User: The target is the Spi protease inhibitor domain-containing protein from Prevotella sp. 885.

Target sequence: MVVSLFFRKFAAKIRLMQVSKKILNFVSENLGSAYSVSPIGEMDGDSCFSAYIKNEKTGFPVALVLDSNGKITDFEGFLALDVIASFKKN

Starting nanobody, numbered sequentially along the chain: EVQLVESGGGLVQPGGSLRLSCAASGYSISGMIMGWYRQAPGKGREFVAAIDNRGSAQYADSVKGRFTISRDNSKNTVYLQMNSLRAEDTAVYYCAAFEFSEDVNVYWGQGTQVTVSS

Predicted starting complex, target first:
Amino acid sequence: MVVSLFFRKFAAKIRLMQVSKKILNFVSENLGSAYSVSPIGEMDGDSCFSAYIKNEKTGFPVALVLDSNGKITDFEGFLALDVIASFKKN
Amino acid sequence: EVQLVESGGGLVQPGGSLRLSCAASGYSISGMIMGWYRQAPGKGREFVAAIDNRGSAQYADSVKGRFTISRDNSKNTVYLQMNSLRAEDTAVYYCAAFEFSEDVNVYWGQGTQVTVSS
């Protein structure tokens, strides 16, 4: 029981580490240091993240999709909402 | 926790108007981005309008100039004023709430039917 929970936590940490490198670099280079990133979900090998200004919950977020080839595509405005809703099926 | 309940749908003739309401309960919408989506039979859910926590709105091209989204945070309610309705606006309309923080949450209502029929 405890061992299974430990493996789940370890697997989640590995995914966050991989995502953090590529996405954080993209965010710092293209959006700026004021942006924070939250993972949204995965679909068909693609991973979605939201980027937002941590201290100001105003305006529409940026949605970032990392595909299986390592390419990051950003979406703004209502397109960001559409993308986020698609990856947040639950 | 957060529940969204849409109302105001119905049957209307082309060129008519309807006002949809989305009453939220459980949490305040003041910090959320609120939106309206719609789904016609056999099609995917599509974006209609969204309004951020400061009142700035965005619209799908197909409804721009005809629909207006607004929010009343004191009533914890979001509205969609639909004017100049057309047959292609026929759909179930869903209210959505987007909470952006360390945990991103999306909440959906059950939908309200809008039918535009001549």
């Amino acid at each position: 029981m405890v061992v299974s929970l430990f493996f789940r936590k370890f697997a989640a940490k590995i995914r966050l580490m991989q995502v953090s490198k590529k996405i954080l670099n993209f965010v710092s280079e293209n959006l700026g240091s004021a942006y924070s990133v939250s993972p949204i979900g995965e679909m068909d090998g693609d991973s979605c993240f939201s980027a937002y200004i941590k201290n100001e919950k105003t305006g529409f977020p940026v949605a970032l999709v990392l595909d299986s080839n390592g390419k990051i595509t950003d979406f703004e405005g209502f397109l960001a909402l559409d993308v986020i809703a698609s990856f947040k099926k639950n | 926790e957060v529940q969204l309940v849409e109302s105001g749908g119905g049957l209307v003739q082309p060129g008519g108007s309807l006002r949809l309401s989305c009453a939220a309960s459980g949490y305040s919408i003041s910090g959320m981005i609120m939106g309206w989506y719609r789904q016609a039979p056999g099609k995917g859910r599509e974006f209609v309008a969204a309004i951020d926590n400061r009142g700035s709105a965005q619209y799908a091209d197909s409804v721009k100039g005809r629909f207006t989204i607004s929010r009343d945070n004191s009533k914890n309610t979001v509205y969609l004023q639909m004017n100049s309705l057309r047959a292609e606006d026929t759909a179930v309309y869903y209210c959505a709430a987007f909470e952006f923080s360390e945990d991103v949450n999306v909440y959906w209502g059950q939908g309200t039917q809008v039918t535009v029929s001549s």

The structures and binding effects discussed here are all predictions, not measurements.

The first mutant is F98L, in CDR3, where the binder's F98 rests against target L81. Would this be expected to raise or lower binding relative to the starting design, our initial reference?

Advisor: Lower it, most likely, and by a lot. The mutant cannot be placed reliably on the target, so its contacts are unknown. Leucine may be too small to replace the aromatic ring against target L81.

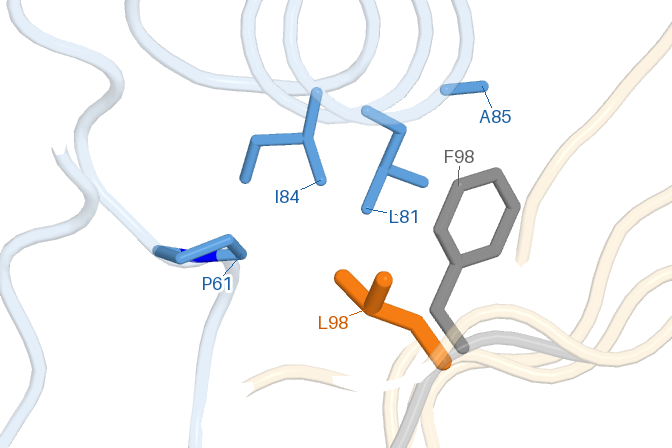
F98L is shown with the old side chain in gray, the new one in orange, and target P61, L81, I84 and A85 in blue. Only one of the repeated predictions is pictured each time, with dashes for its possible hydrogen bonds; a bond that most other predictions lack is treated as absent in the text.

User: In CDR1, I33 touches target F60 and L81. Is predicted binding better after I33E, or not?

Advisor: It's much worse, and no dependable binding arrangement emerges. Burying a charged carboxylate against those hydrophobic side chains is probably costly.

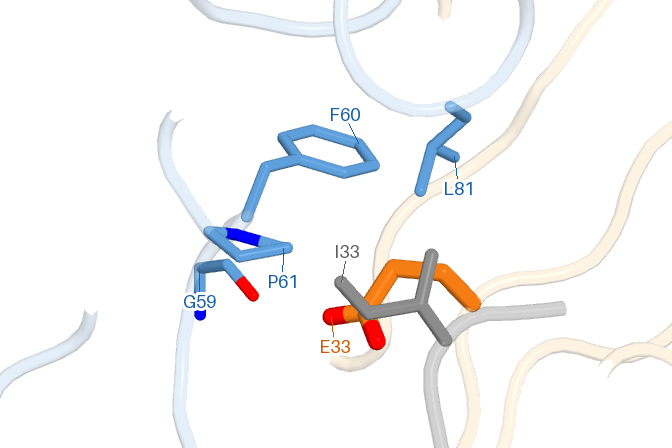
I33E is shown with target G59, F60, P61 and L81.

User: In CDR2, D52 lies against target G59 and F60. Does the binder bind better with D52N?

Advisor: Yes, it is predicted to, and this mutant becomes the reference. N52 stays against target F60 and hydrogen-bonds to the backbone of target G59. The likely advantage is that an amide can donate a hydrogen bond, which a carboxylate cannot, and brings no charge to the aromatic surface. The gain comes even though binder N53 loses contacts with target K57 and T58, and binder F100 with target S50.

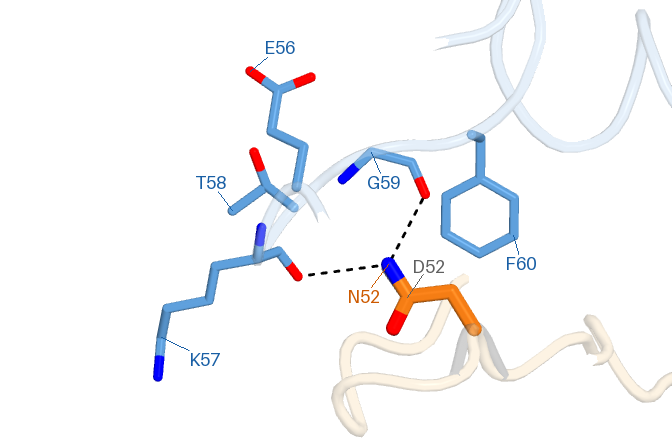
D52N is shown near target T58, G59 and F60, with the old binder laid onto the new pose.

User: Binder R54 leans on target K57, while E102 and N105 only graze target S38 and K88, respectively. Is combining R54G, E102D and N105Y neutral for binding?

Advisor: No, it's predicted to be beneficial, and all three changes join D52N in the reference. G54 forms a backbone-to-backbone hydrogen bond with target K57, D102 brushes target Y52 and K54, and Y105 has no lasting contact. Binder N52 also gains packing on target T58, and binder D103 a hydrogen bond to target S38. Glycine's flexibility may help CDR2 meet the target loop, but no single change can take the credit.

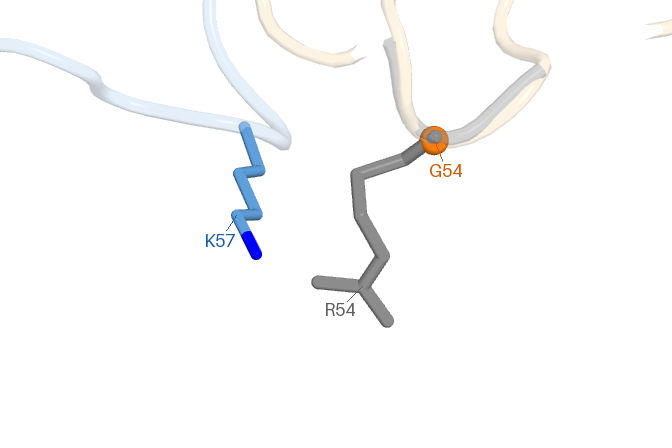
R54G is shown beside target K57, with the old binder laid onto the new pose.

User: Binder G54 now bonds to the backbone of target K57, F98 touches target L81 and A85, and Y105 has no steady partner. Is binding gained or reduced with G54N, F98Y and Y105R?

Advisor: Greatly reduced, in the prediction. N54 lies on target T58, Y98 bonds to the backbone of target L81 while packing along that helix, and R105 skims target K88. Losing the bonds from binder G54 to target K57 and binder D103 to target S38 may outweigh the new contacts.

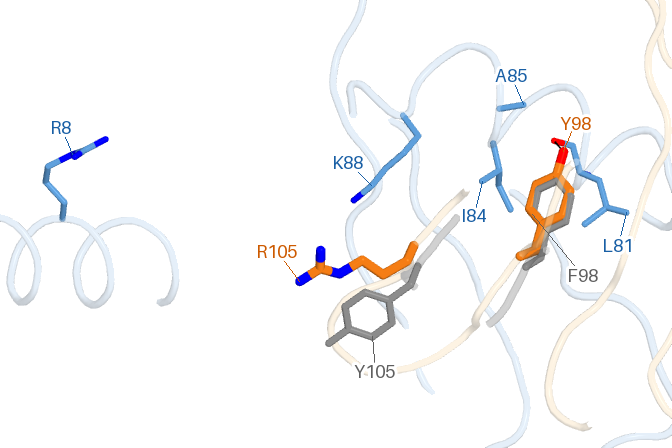
F98Y and Y105R are shown with target R8, L81, I84, A85 and K88.

User: Binder G31 grazes target E56, I33 touches target F60 and L81, and V104 sits on target I40 and Y52 with a backbone bond to K88. True or false: the G31L, I33V, V104S mutant binds less tightly than the reference.

Advisor: True, it is predicted to bind far less tightly. L31 finds no steady partner, and V33 keeps isoleucine's neighbors. S104 retains the backbone bond but trades its packing for a hydrogen bond to target S38, which binder D103 releases. The lost hydrophobic contact is a plausible contributor.

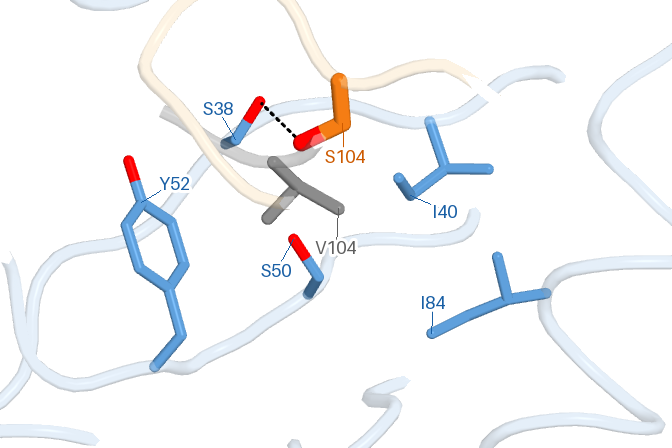
V104S is shown with target S38, I40 and Y52.

User: Binder Y59 brushes target F78, and D103 bonds to target S38. F100 nestles among target Y52, P61, L81 and I84, with a backbone bond to N55. Would Y59I, F100N and D103F be expected to raise or lower binding?

Advisor: Lower it sharply, most likely. Neither I59 nor N100 holds a contact. F103 reaches target Y52 and P61, but apparently cannot replace a ring that also reached the target helix at L81 and I84.

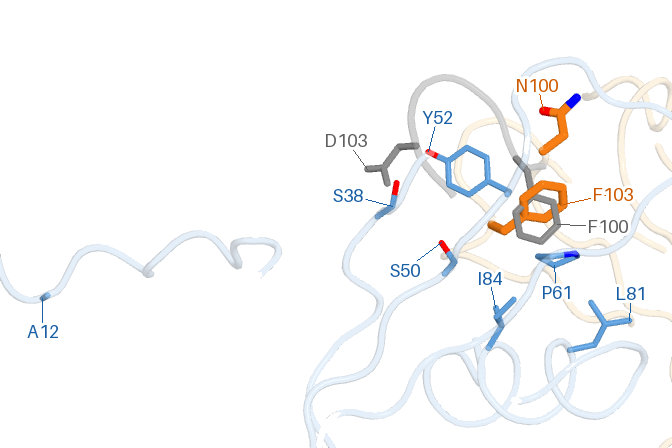
F100N and D103F are shown with target S38, Y52, P61, L81 and I84.

User: Returning to binder I33, against target F60 and L81, is predicted binding better after I33F, or not?

Advisor: It's worse. F33 keeps both partners and adds target P61, but binder N52 and Q58 lose their packing on target T58 and G77, respectively. The bulkier ring may nudge CDR2 out of place.

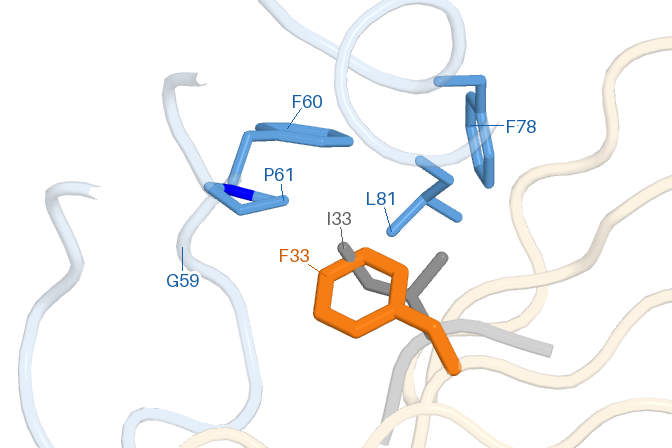
I33F is shown with target F60, P61 and L81.

User: Binder V106 rests on target K88, and its backbone bonds to target N90. Does the binder bind better with V106I?

Advisor: No, modelled binding is worse. I106 touches target I84, A85 and K88, but the backbone bond disappears, along with binder D103's bond to target S38 and V104's packing on target Y52. Even one extra carbon may shift CDR3.

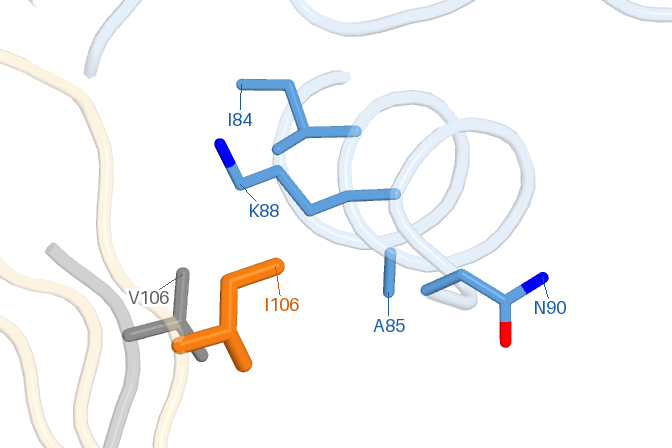
V106I is shown with target I84, A85, K88 and N90.

User: Binder N53 packs against target K57, and their backbones share a hydrogen bond. Is N53H a neutral change?

Advisor: Yes, it's predicted to be about neutral, so the reference keeps N53. H53 still lies against target K57 and bonds to the backbone of target E56 instead, while binder N52 loses its packing on target T58. One hydrogen bond may roughly compensate for the other.

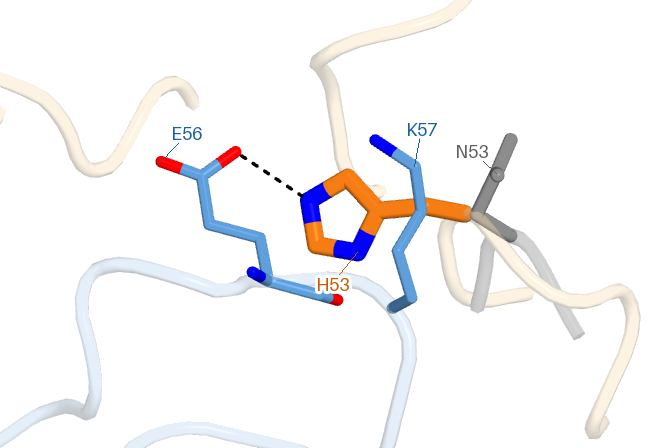
N53H is shown with target E56 and K57.

User: Binder Y105 makes no consistent contact with the target. Is binding gained or reduced with Y105L?

Advisor: Predicted binding is reduced. L105 has no steady partner either, so direct contacts don't explain it. The effect may be indirect: amid other shifts, binder I33, D103 and V104 lose contacts with target L81, S38 and Y52, respectively.

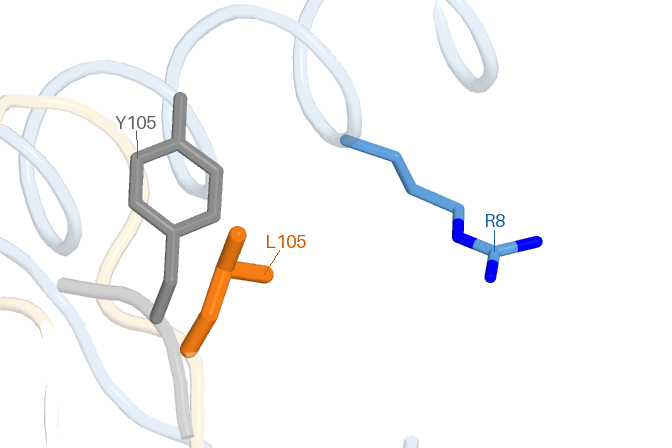
Y105L is shown with target R8.

User: Binder N53 packs and bonds with target K57, while S56 and Y59 lightly touch target F60 and F78, respectively. True or false: the N53F, S56E, Y59Q mutant binds less tightly than the reference.

Advisor: True, its computed binding is weaker. F53 stays against target K57 without the backbone bond, E56 bonds to the backbone of target G59 and packs on F60, and Q59 still only grazes target F78. Binder N52 loses its hold on target T58, suggesting a poorer fit between the two loops.

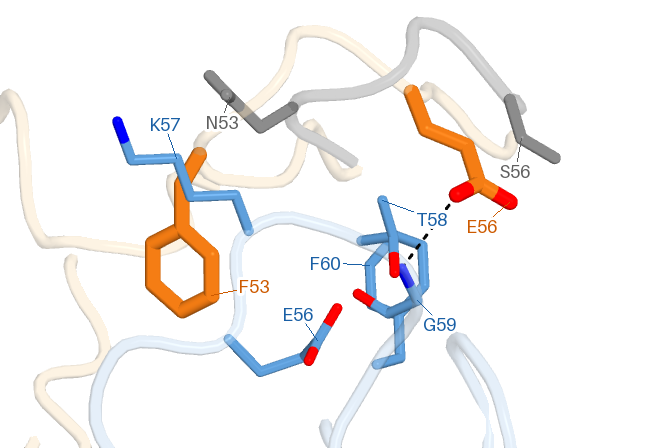
N53F and S56E are shown with target K57, T58, G59 and F60.

User: Binder Q58 touches target F60, G77 and F78 and bonds to the F78 backbone. F100 sits among target Y52, P61, L81 and I84, and D103 bonds to target S38. Would Q58I, F100Y and D103L be expected to raise or lower binding?

Advisor: Most likely lower it, by a wide margin. I58 keeps the packing but loses the hydrogen bond, and L103 has no stable contact. Y100 bonds to target S50 and stays on Y52 and P61, but leaves L81 and I84. Both the lost polar links and the displaced ring could contribute.

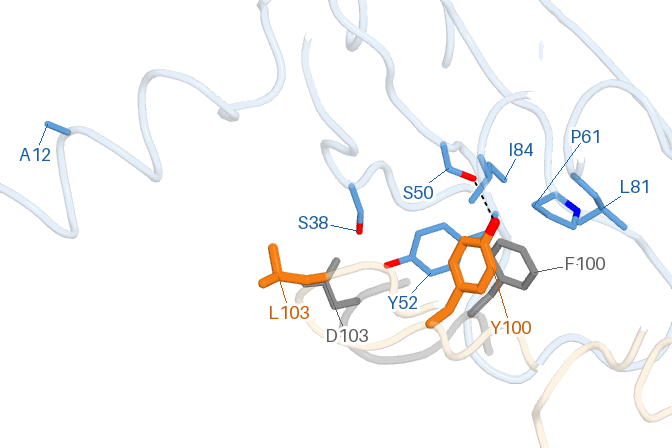
F100Y and D103L are shown with target S38, S50, Y52, P61, L81 and I84.

User: The backbones of binder G54, F100 and S101 bond to target K57, N55 and Y52, respectively, with the F100 ring in its hydrophobic patch. Is predicted binding better after G54H, F100Y and S101E, or not?

Advisor: It's far worse, and those backbone bonds vanish. H54 rests on target K57 and T58, E101 skims target Y52 and K54, and Y100 keeps only target Y52 and P61. Tyrosine again misses the helix, so its hydroxyl may suit this site poorly, though neither mutant isolates it.

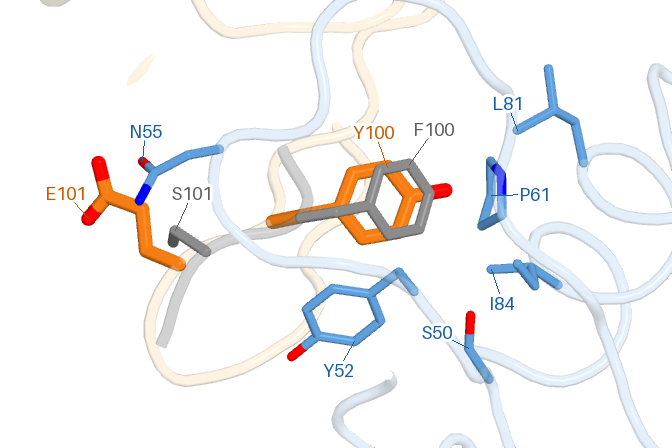
F100Y and S101E are shown with target Y52, N55, P61, L81 and I84.

User: Binder D103 hydrogen-bonds to target S38. Does the binder bind better with D103R alone?

Advisor: No, it is expected to bind worse. R103 merely brushes target S38, and the other contacts hold. A short carboxylate probably meets the serine more readily than a long, positively charged side chain does.

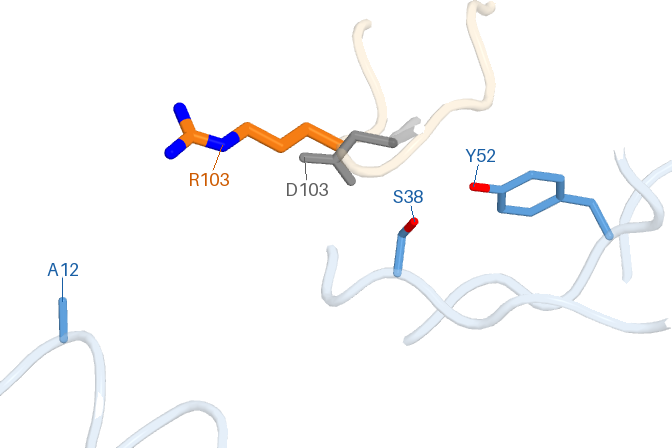
D103R is shown with target A12, S38 and Y52.

User: Binder Y105 lacks a steady target partner. Is Y105P neutral for binding?

Advisor: No, it's predicted to be strongly detrimental. P105 only grazes target K88. Binder F100 shifts from target Y52 toward K57 and F60, and binder G54 loses its bond to target K57. Proline's constrained backbone may reshape CDR3 and disturb CDR2 in turn.

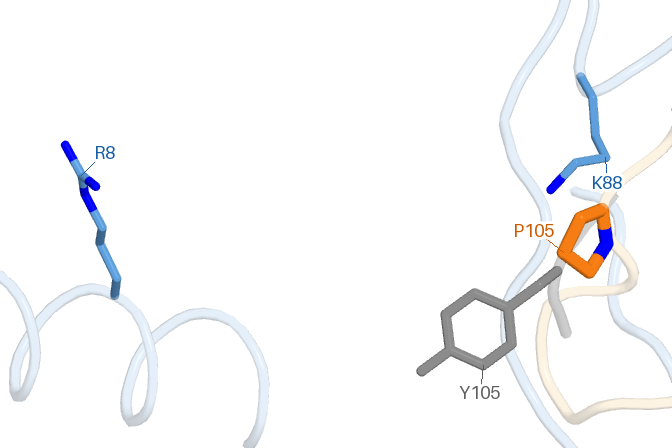
Y105P is shown with target R8 and K88.

User: Binder F98 touches target L81 and A85, F100 touches target Y52, P61, L81 and I84, and V104 touches target I40 and Y52. Is binding gained or reduced with F98Y, F100G and V104S?

Advisor: Predicted binding is greatly reduced, and the complex is too uncertain to assign contacts. Removing one ring and making the other two side chains more polar probably strips CDR3 of much of its hydrophobic grip.

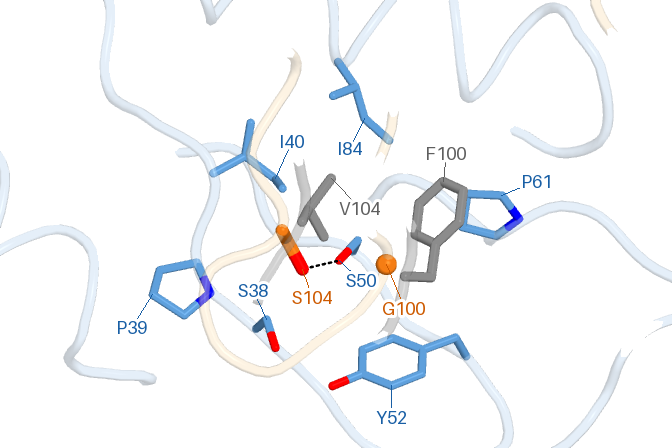
V104S and F100G are shown with target I40, Y52, P61 and I84.

User: Which design is best overall?

Advisor: The reference carrying D52N, R54G, E102D and N105Y. It is predicted to bind far better than the start, with a confidently modelled interface.

Final sequence: EVQLVESGGGLVQPGGSLRLSCAASGYSISGMIMGWYRQAPGKGREFVAAINNGGSAQYADSVKGRFTISRDNSKNTVYLQMNSLRAEDTAVYYCAAFEFSDDVYVYWGQGTQVTVSS

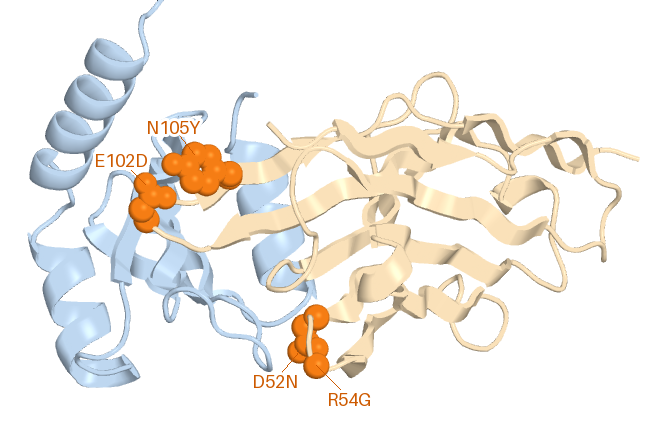
The final complex is shown with the target in pale blue, the binder in pale orange, and side chains that differ from the start as orange spheres.

User: What does this target want from a binder?

Advisor: The predictions favor closely fitted hydrophobic side chains at the center. On the binder, that means I33 against target F60 and L81, F98 against target L81 and A85, and F100 bridging target Y52 and P61 to the helix. Compact valines suit binder position 104, on target I40 and Y52, and 106, on target K88. Framework F47 and W108 add packing on target F78 and A85, though neither is varied.

Around that center, they favor hydrogen bonds: a neutral amide at binder 52 for the target backbone near T58, binder Q58 for the backbone of target F78, and binder D103 for target S38. Glycine appears to suit binder 54, although it is never changed alone. Binder 53 tolerates histidine, and 105 does better with tyrosine than with leucine or proline despite having no steady contact.

They disfavor a negative charge at binder 33, extra bulk at 33 or 106, leucine at 98, arginine at 103, and combinations that make 100 or 104 smaller or more polar. New contacts tend not to improve predicted binding when they cost the central packing or pull CDR3 from its hydrogen bonds.